User: What is the target?

Model: It is a PqqD family protein from a Candidatus Helarchaeota archaeon, possibly a single domain of it.

User: Here are the sequences, each numbered sequentially from its first residue.

Target: MIIEDYALKPSHLGEKVGLNAAERTIFLKNEDGNVSEVLPLVYILWRKANGVNSLEDIIEYTIQRTQKKRDFVVKIVTDVFSNLKENKLIDI

Starting nanobody: QVQLQESGGGLVQAGGSLRLSCAGSGRLIGIFAMAWFRQAPGKEREFVSSISRVDGSTVYRDSVKGRFTIARDNAANAVYLQMNSLKPEDTAVYYCAAILLEGRFAYWGQGTQVTVSS

Where is the site?

Model: It spans the target's Glu37–Leu39 strand and helical residues including Leu41, Val42, Phe72, Ile76 and Asp79. Nothing here is measured: structures and outcomes alike come from structure prediction.

User: Does Ile29Gln + Val54Tyr + Leu100Phe in the nanobody weaken binding?

Model: Yes, it is predicted to. In the baseline, binder Ile29 makes backbone hydrogen bonds with target Glu37 and Leu39 while touching Val38, Val42 and Asn83. Binder Val54 meets target Lys75 and Asp79, and binder Leu100 meets target Leu39. The candidate has no reliable pose, so no single change can be blamed.

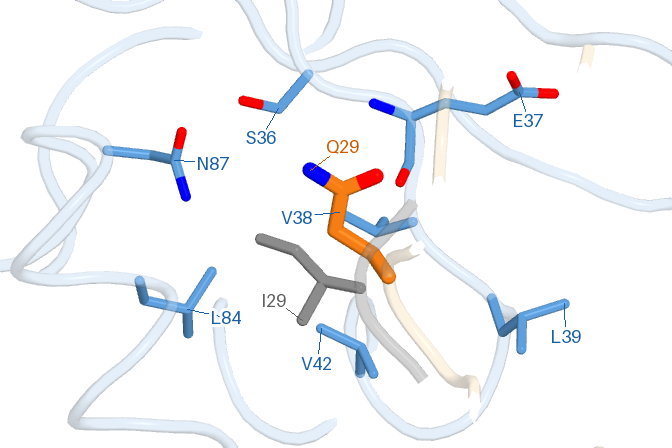
Ile29Gln overlaid on the baseline near target Val38, Val42 and Leu84, with the old side chain gray, the new orange and the target blue. Here and below, any dashes link polar atoms that lie close in one sampled model; the text counts only contacts that most of the models share.

User: If we make Leu28Ile + Phe32Tyr + Leu100Ser, do we lose affinity?

Model: No, we gain predicted affinity, and this becomes the baseline. Binder Tyr32 keeps target Phe72 and adds Ile76, while binder Ile28 loses target Val38 and Ser100 only grazes target Leu39. The wider aromatic contact may help, but it isn't tested alone.

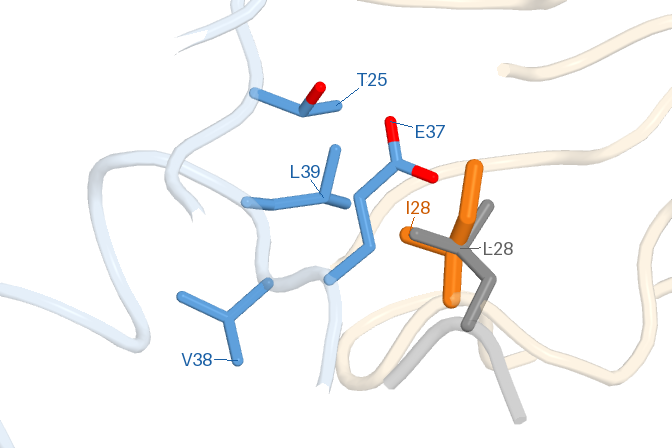
Leu28Ile beside target Thr25, Glu37, Val38 and Leu39.

User: How does Ile29Arg bind compared with the baseline?

Model: Far more weakly, by prediction, with no dependable pose. A long, charged side chain probably suits the target's Val38 and Val42 poorly.

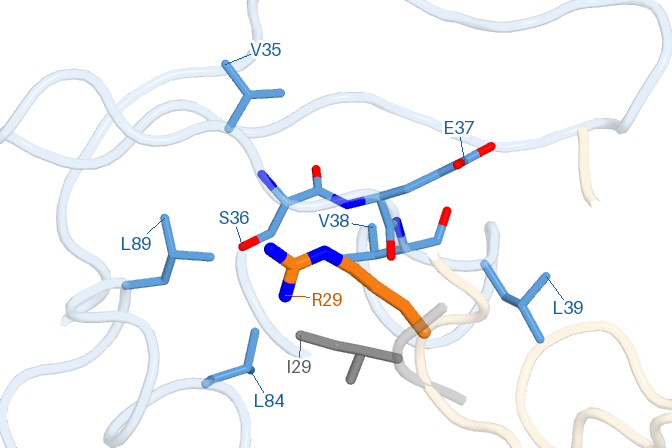
Ile29Arg overlaid on the baseline near target Val38, Leu39 and Leu84.

User: What's the verdict on Ile29Thr?

Model: Unfavorable: much weaker predicted binding, again without a trustworthy pose. Threonine branches like isoleucine but is smaller and polar, so branching alone seems insufficient.

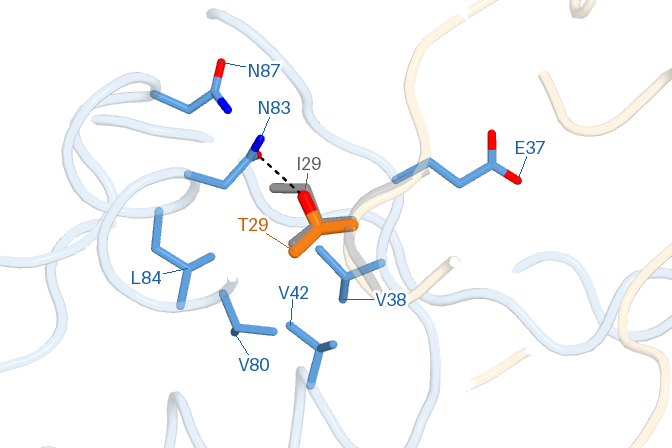
Ile29Thr near target Val38, Val42 and Asn83.

User: Does Tyr107His weaken binding?

Model: No, the model strengthens it, and we keep the change. Binder Tyr107 touches target Leu39 and hydrogen-bonds to Glu23's backbone. Histidine bonds to target Ala22's backbone instead, and binder Phe105 takes up Leu39, perhaps a better fit.

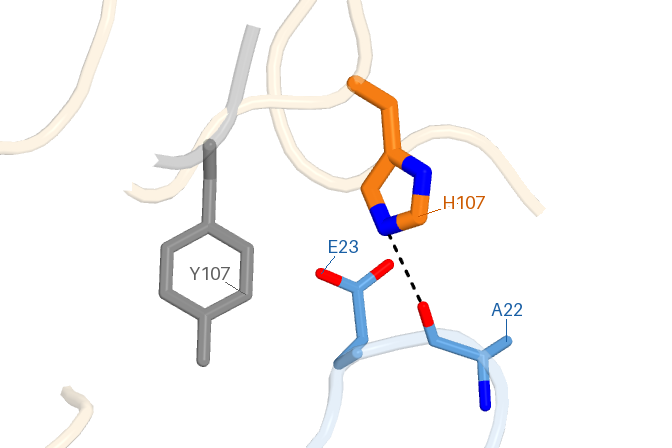
Tyr107His by target Ala22 and Glu23, with the old binder overlaid on the new pose.

User: Does Arg53Leu + Val54Ile + Gly103Arg cost affinity?

Model: No, predicted affinity rises, giving a new baseline. Binder position 53 gives up a salt bridge to target Asp79, and His107 loses its bond to target Ala22. But the larger Ile54 extends from target Asp79 to Lys75 and Ile76, and binder Ile29 reaches target Val80. Binder Arg103 has no lasting contact. The added packing plausibly outweighs the polar losses.

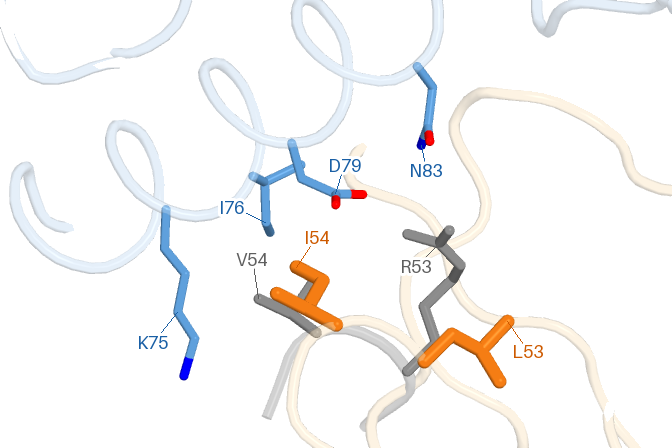
Val54Ile and Arg53Leu near target Lys75, Ile76, Asp79 and Asn83.

User: Describe how Gly30Met + Arg104Trp + His107Asn compares with the baseline.

Model: It is expected to bind far more weakly, and no pose is convincing. In the baseline, binder Gly30 grazes target Leu39, Val42 and Val80, Arg104 grazes target Arg24, and His107 now bonds to target Glu23's backbone. Methionine may crowd the glycine's space, though the changes can't be separated.

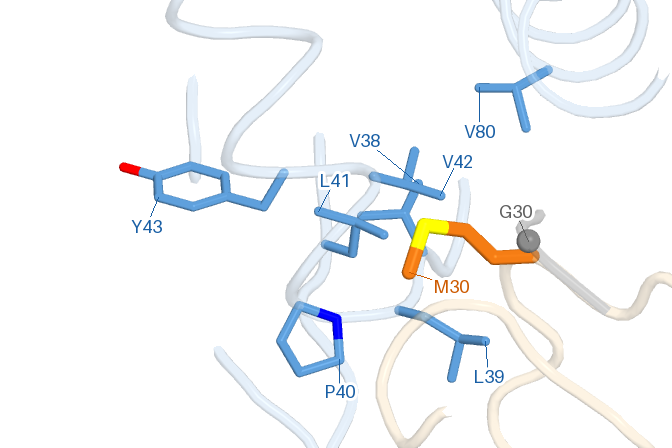
Gly30Met overlaid on the baseline near target Leu39, Val42 and Val80.

User: And the verdict on Leu101Phe + Phe105Leu?

Model: Unfavorable: computed binding drops sharply. Binder Phe101 keeps leucine's contacts with target Leu41, Phe72 and Ile76 and adds Val73, while binder position 105 loses target Arg24 and Pro40. Either that loss or an oversized ring at 101 could be responsible.

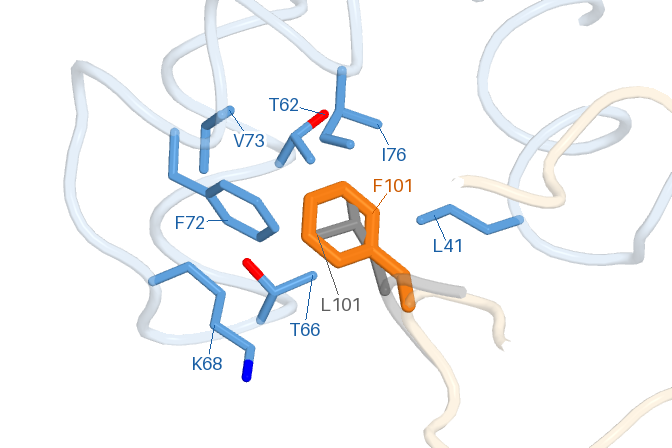
Leu101Phe among target Leu41, Phe72, Val73 and Ile76.

User: Does Gly30Leu weaken binding?

Model: Yes, greatly, in the prediction, and the pose becomes uncertain. Leucine's chemistry suits the target's Leu39, Val42 and Val80, so its bulk is the likelier problem.

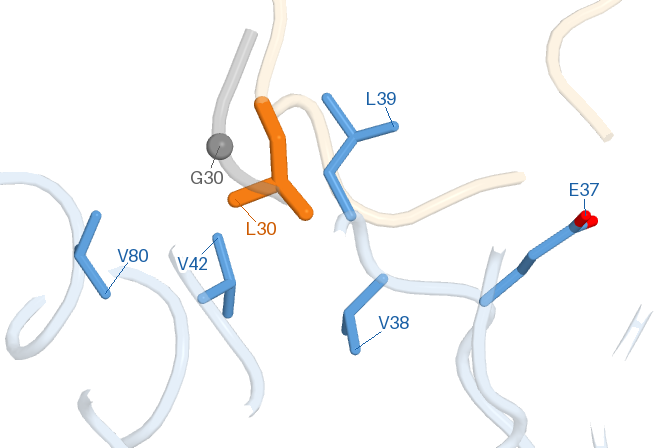
Gly30Leu near target Leu39, Val42 and Val80.

User: If we make Gly30Asn + Tyr32Ser + Leu101Asn, do we lose affinity?

Model: Yes, predicted affinity falls steeply, with no credible pose. Binder Tyr32 and Leu101 both cover target Phe72 and Ile76, which small polar residues probably cannot do. Replacing binder Gly30 may also contribute.

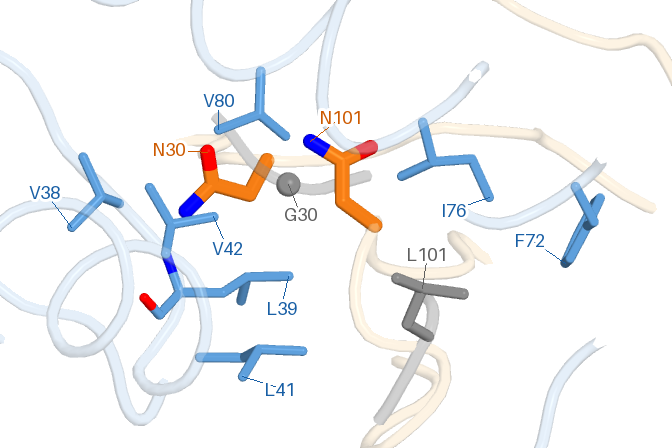
Leu101Asn and Gly30Asn overlaid on the baseline near target Leu41, Val42, Phe72 and Ile76.

User: How does Glu102Met + Arg103Tyr + Arg104Tyr compare?

Model: It binds more weakly in the model. Binder Glu102 touches target Pro40 and Leu41 and hydrogen-bonds to Leu41's backbone. Methionine keeps only the Leu41 packing, and neither tyrosine finds a steady partner. The missing bond is a plausible cause.

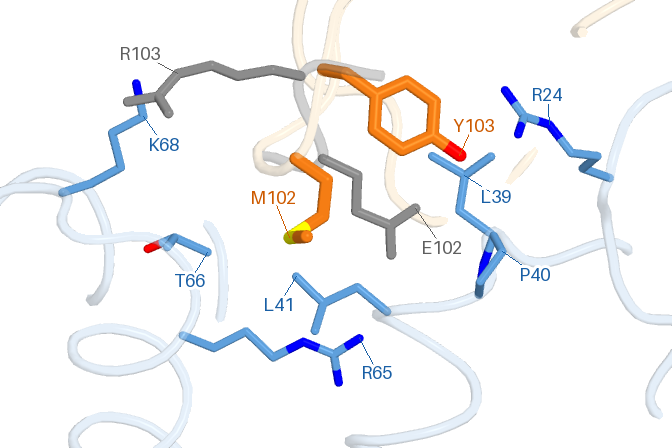
Glu102Met and Arg103Tyr near target Arg24, Pro40 and Leu41.

User: What's the verdict on Tyr32Phe + Arg103Leu?

Model: Unfavorable: weaker predicted binding. Either ring at binder position 32 touches target Phe72 and Ile76, and neither residue at 103 holds a contact, so the contacts don't explain it.

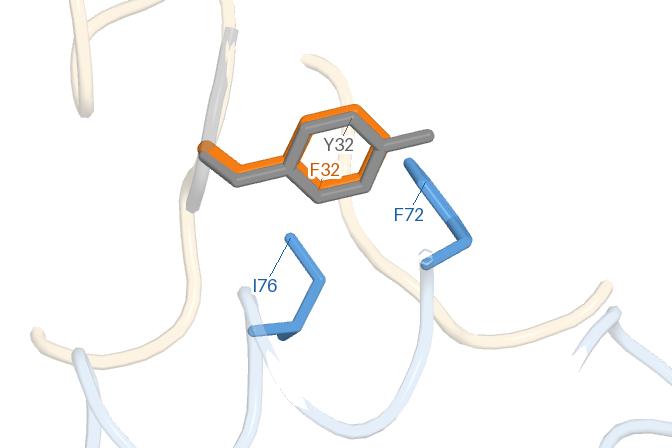
Tyr32Phe beside target Phe72 and Ile76.

User: Does Ile54Arg + Glu102Leu + Arg103Glu weaken binding?

Model: Yes, the predicted loss is large, despite new salt bridges from binder Arg54 to target Asp79 and binder Glu103 to target Arg24. Position 54 loses target Lys75 and Ile76, and position 102 loses its backbone bond. Binder Ile29 and Leu101 also leave target Val80 and Leu41, respectively. Charge pairs apparently don't make up for that.

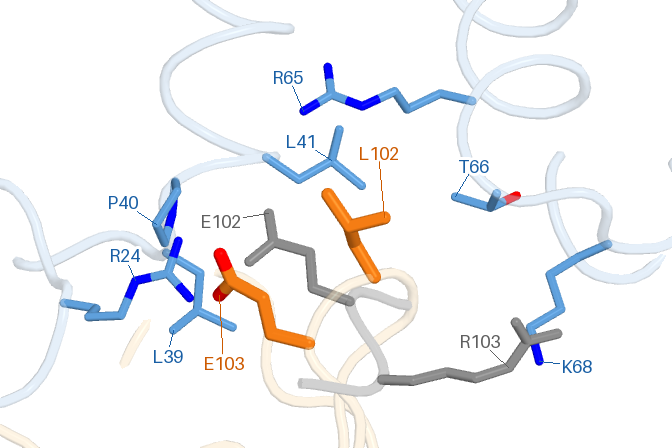
Glu102Leu and Arg103Glu near target Arg24, Pro40 and Leu41.

User: Do we lose affinity with Ile28Asn + Ile29Leu?

Model: Yes, modelled affinity falls a long way. Binder Ile28 by now lies against target Thr25, Glu37, Val38 and Leu39, whereas asparagine only skims that surface. Binder Leu29 keeps the backbone bonds but trades target Val80 for Leu84. Lost packing or altered shape could be the cause, and new CDR3 contacts don't compensate.

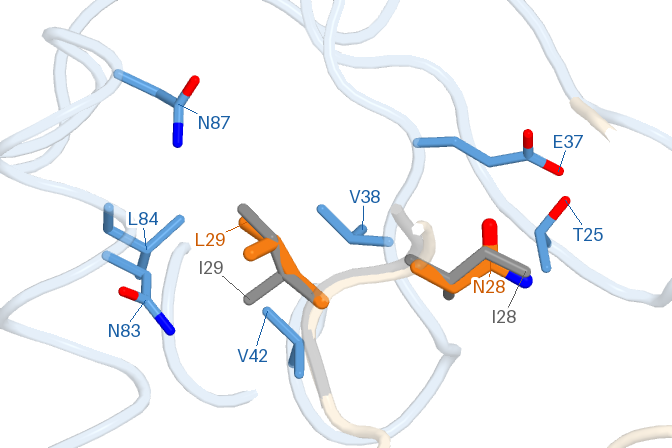
Ile29Leu and Ile28Asn near target Thr25, Glu37, Val38 and Leu84.

User: Describe how Phe105Gly + His107Tyr compares with the baseline.

Model: It is predicted to bind more tightly and is carried forward. Binder position 105 loses target Arg24 and Pro40, while the restored Tyr107 trades histidine's backbone bond for target Leu39. Binder Glu102 shifts its packing from target Leu41 to Leu39, and binder Gln1 hydrogen-bonds with target Glu37. Glycine may let the loop resettle, so the best residue at 107 seems to depend on its neighbors.

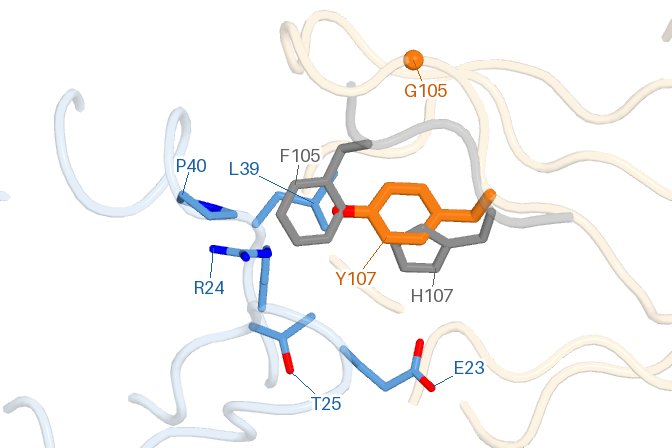
His107Tyr and Phe105Gly near target Glu23, Arg24, Leu39 and Pro40.

User: What's the verdict on Ile99Tyr + Glu102Asp + Arg104Pro?

Model: Favorable: stronger predicted binding, making this the baseline. Binder Asp102 keeps the bond to target Leu41's backbone and packs against Leu39 and Leu41. Proline removes a positive charge near target Arg24, probably easing repulsion, while binder Tyr99 has no stable contact. Binder Gln1 moves from target Glu37 to Ala22, binder Gln3 and Ser25 engage target Glu23, and binder Tyr107 leaves target Leu39. The credit can't be divided.

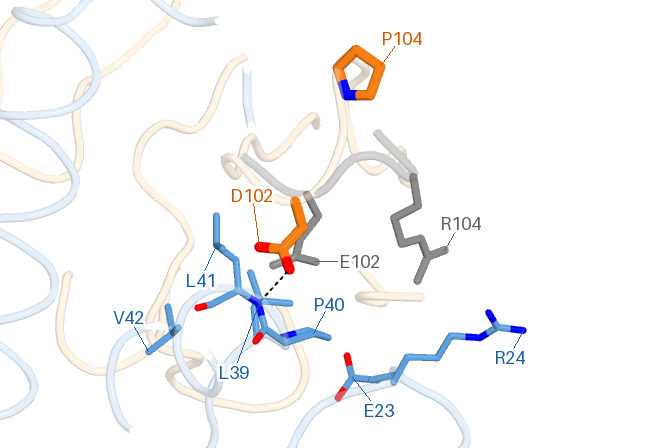
Glu102Asp and Arg104Pro near target Arg24, Leu39 and Leu41.

User: Does Leu101Tyr weaken binding?

Model: Yes, severely, according to the prediction. Tyrosine gains target Val80 and a hydrogen bond to Asp79 but loses Phe72. Binder Tyr32 and Ile54 both lose target Ile76, and binder Ile28 loses target Val38. The ring seems too bulky, which would also fit the phenylalanine result.

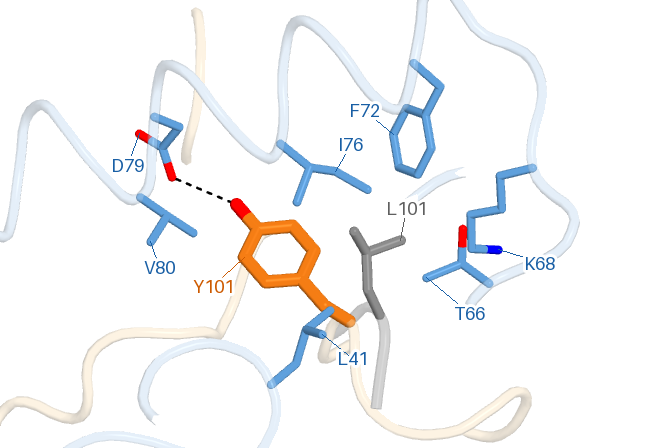
Leu101Tyr among target Leu41, Phe72, Ile76, Asp79 and Val80.

User: If we make Gly30Asn alone, do we lose affinity?

Model: Yes, expected affinity plunges, and no reliable pose emerges. Binder Gly30 sits just against target Leu39 and Val42. Polar and nonpolar replacements both fare badly, suggesting a need for glycine's small size or backbone freedom.

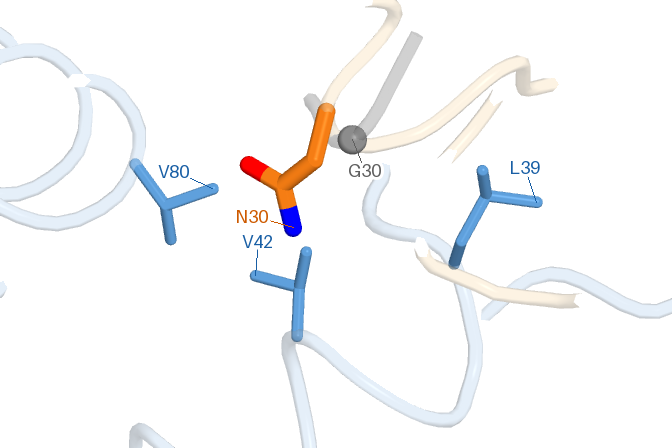
Gly30Asn overlaid on the baseline near target Leu39, Val42 and Val80.

User: Which design is best overall?

Model: The baseline reached with Ile99Tyr + Glu102Asp + Arg104Pro. It also carries Leu28Ile + Phe32Tyr + Arg53Leu + Val54Ile + Leu100Ser + Gly103Arg + Phe105Gly. It is predicted to bind far better than the start, with a confidently modelled interface.

Its sequence: QVQLQESGGGLVQAGGSLRLSCAGSGRIIGIYAMAWFRQAPGKEREFVSSISLIDGSTVYRDSVKGRFTIARDNAANAVYLQMNSLKPEDTAVYYCAAYSLDRPGAYWGQGTQVTVSS

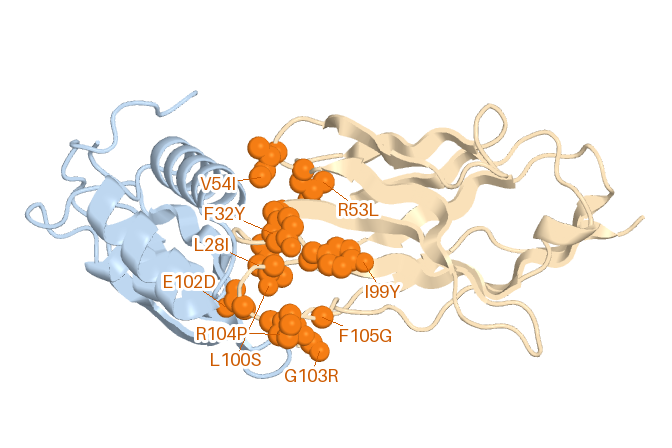
The final complex, with the target pale blue, the binder pale orange and side chains that differ from the start as orange spheres.

User: So what does this target want from a binder?

Model: The predictions favor a CDR1 paired with the target's Glu37–Leu39 strand, with isoleucine at binder positions 28 and 29 and glycine at 30. They favor binder Tyr32, Ile54 and Leu101 together covering target Ile76 and its neighbors, and an acidic residue at 102 bonding to target Leu41's backbone. Binder Asp55 also pairs with target Lys75, though it is never varied.

They disfavor polar residues at binder position 29, side chains at 30, aromatic rings at 101, and trading close packing for salt bridges. The evidence is firmest at 29, 30 and 101, where single changes isolate the effect.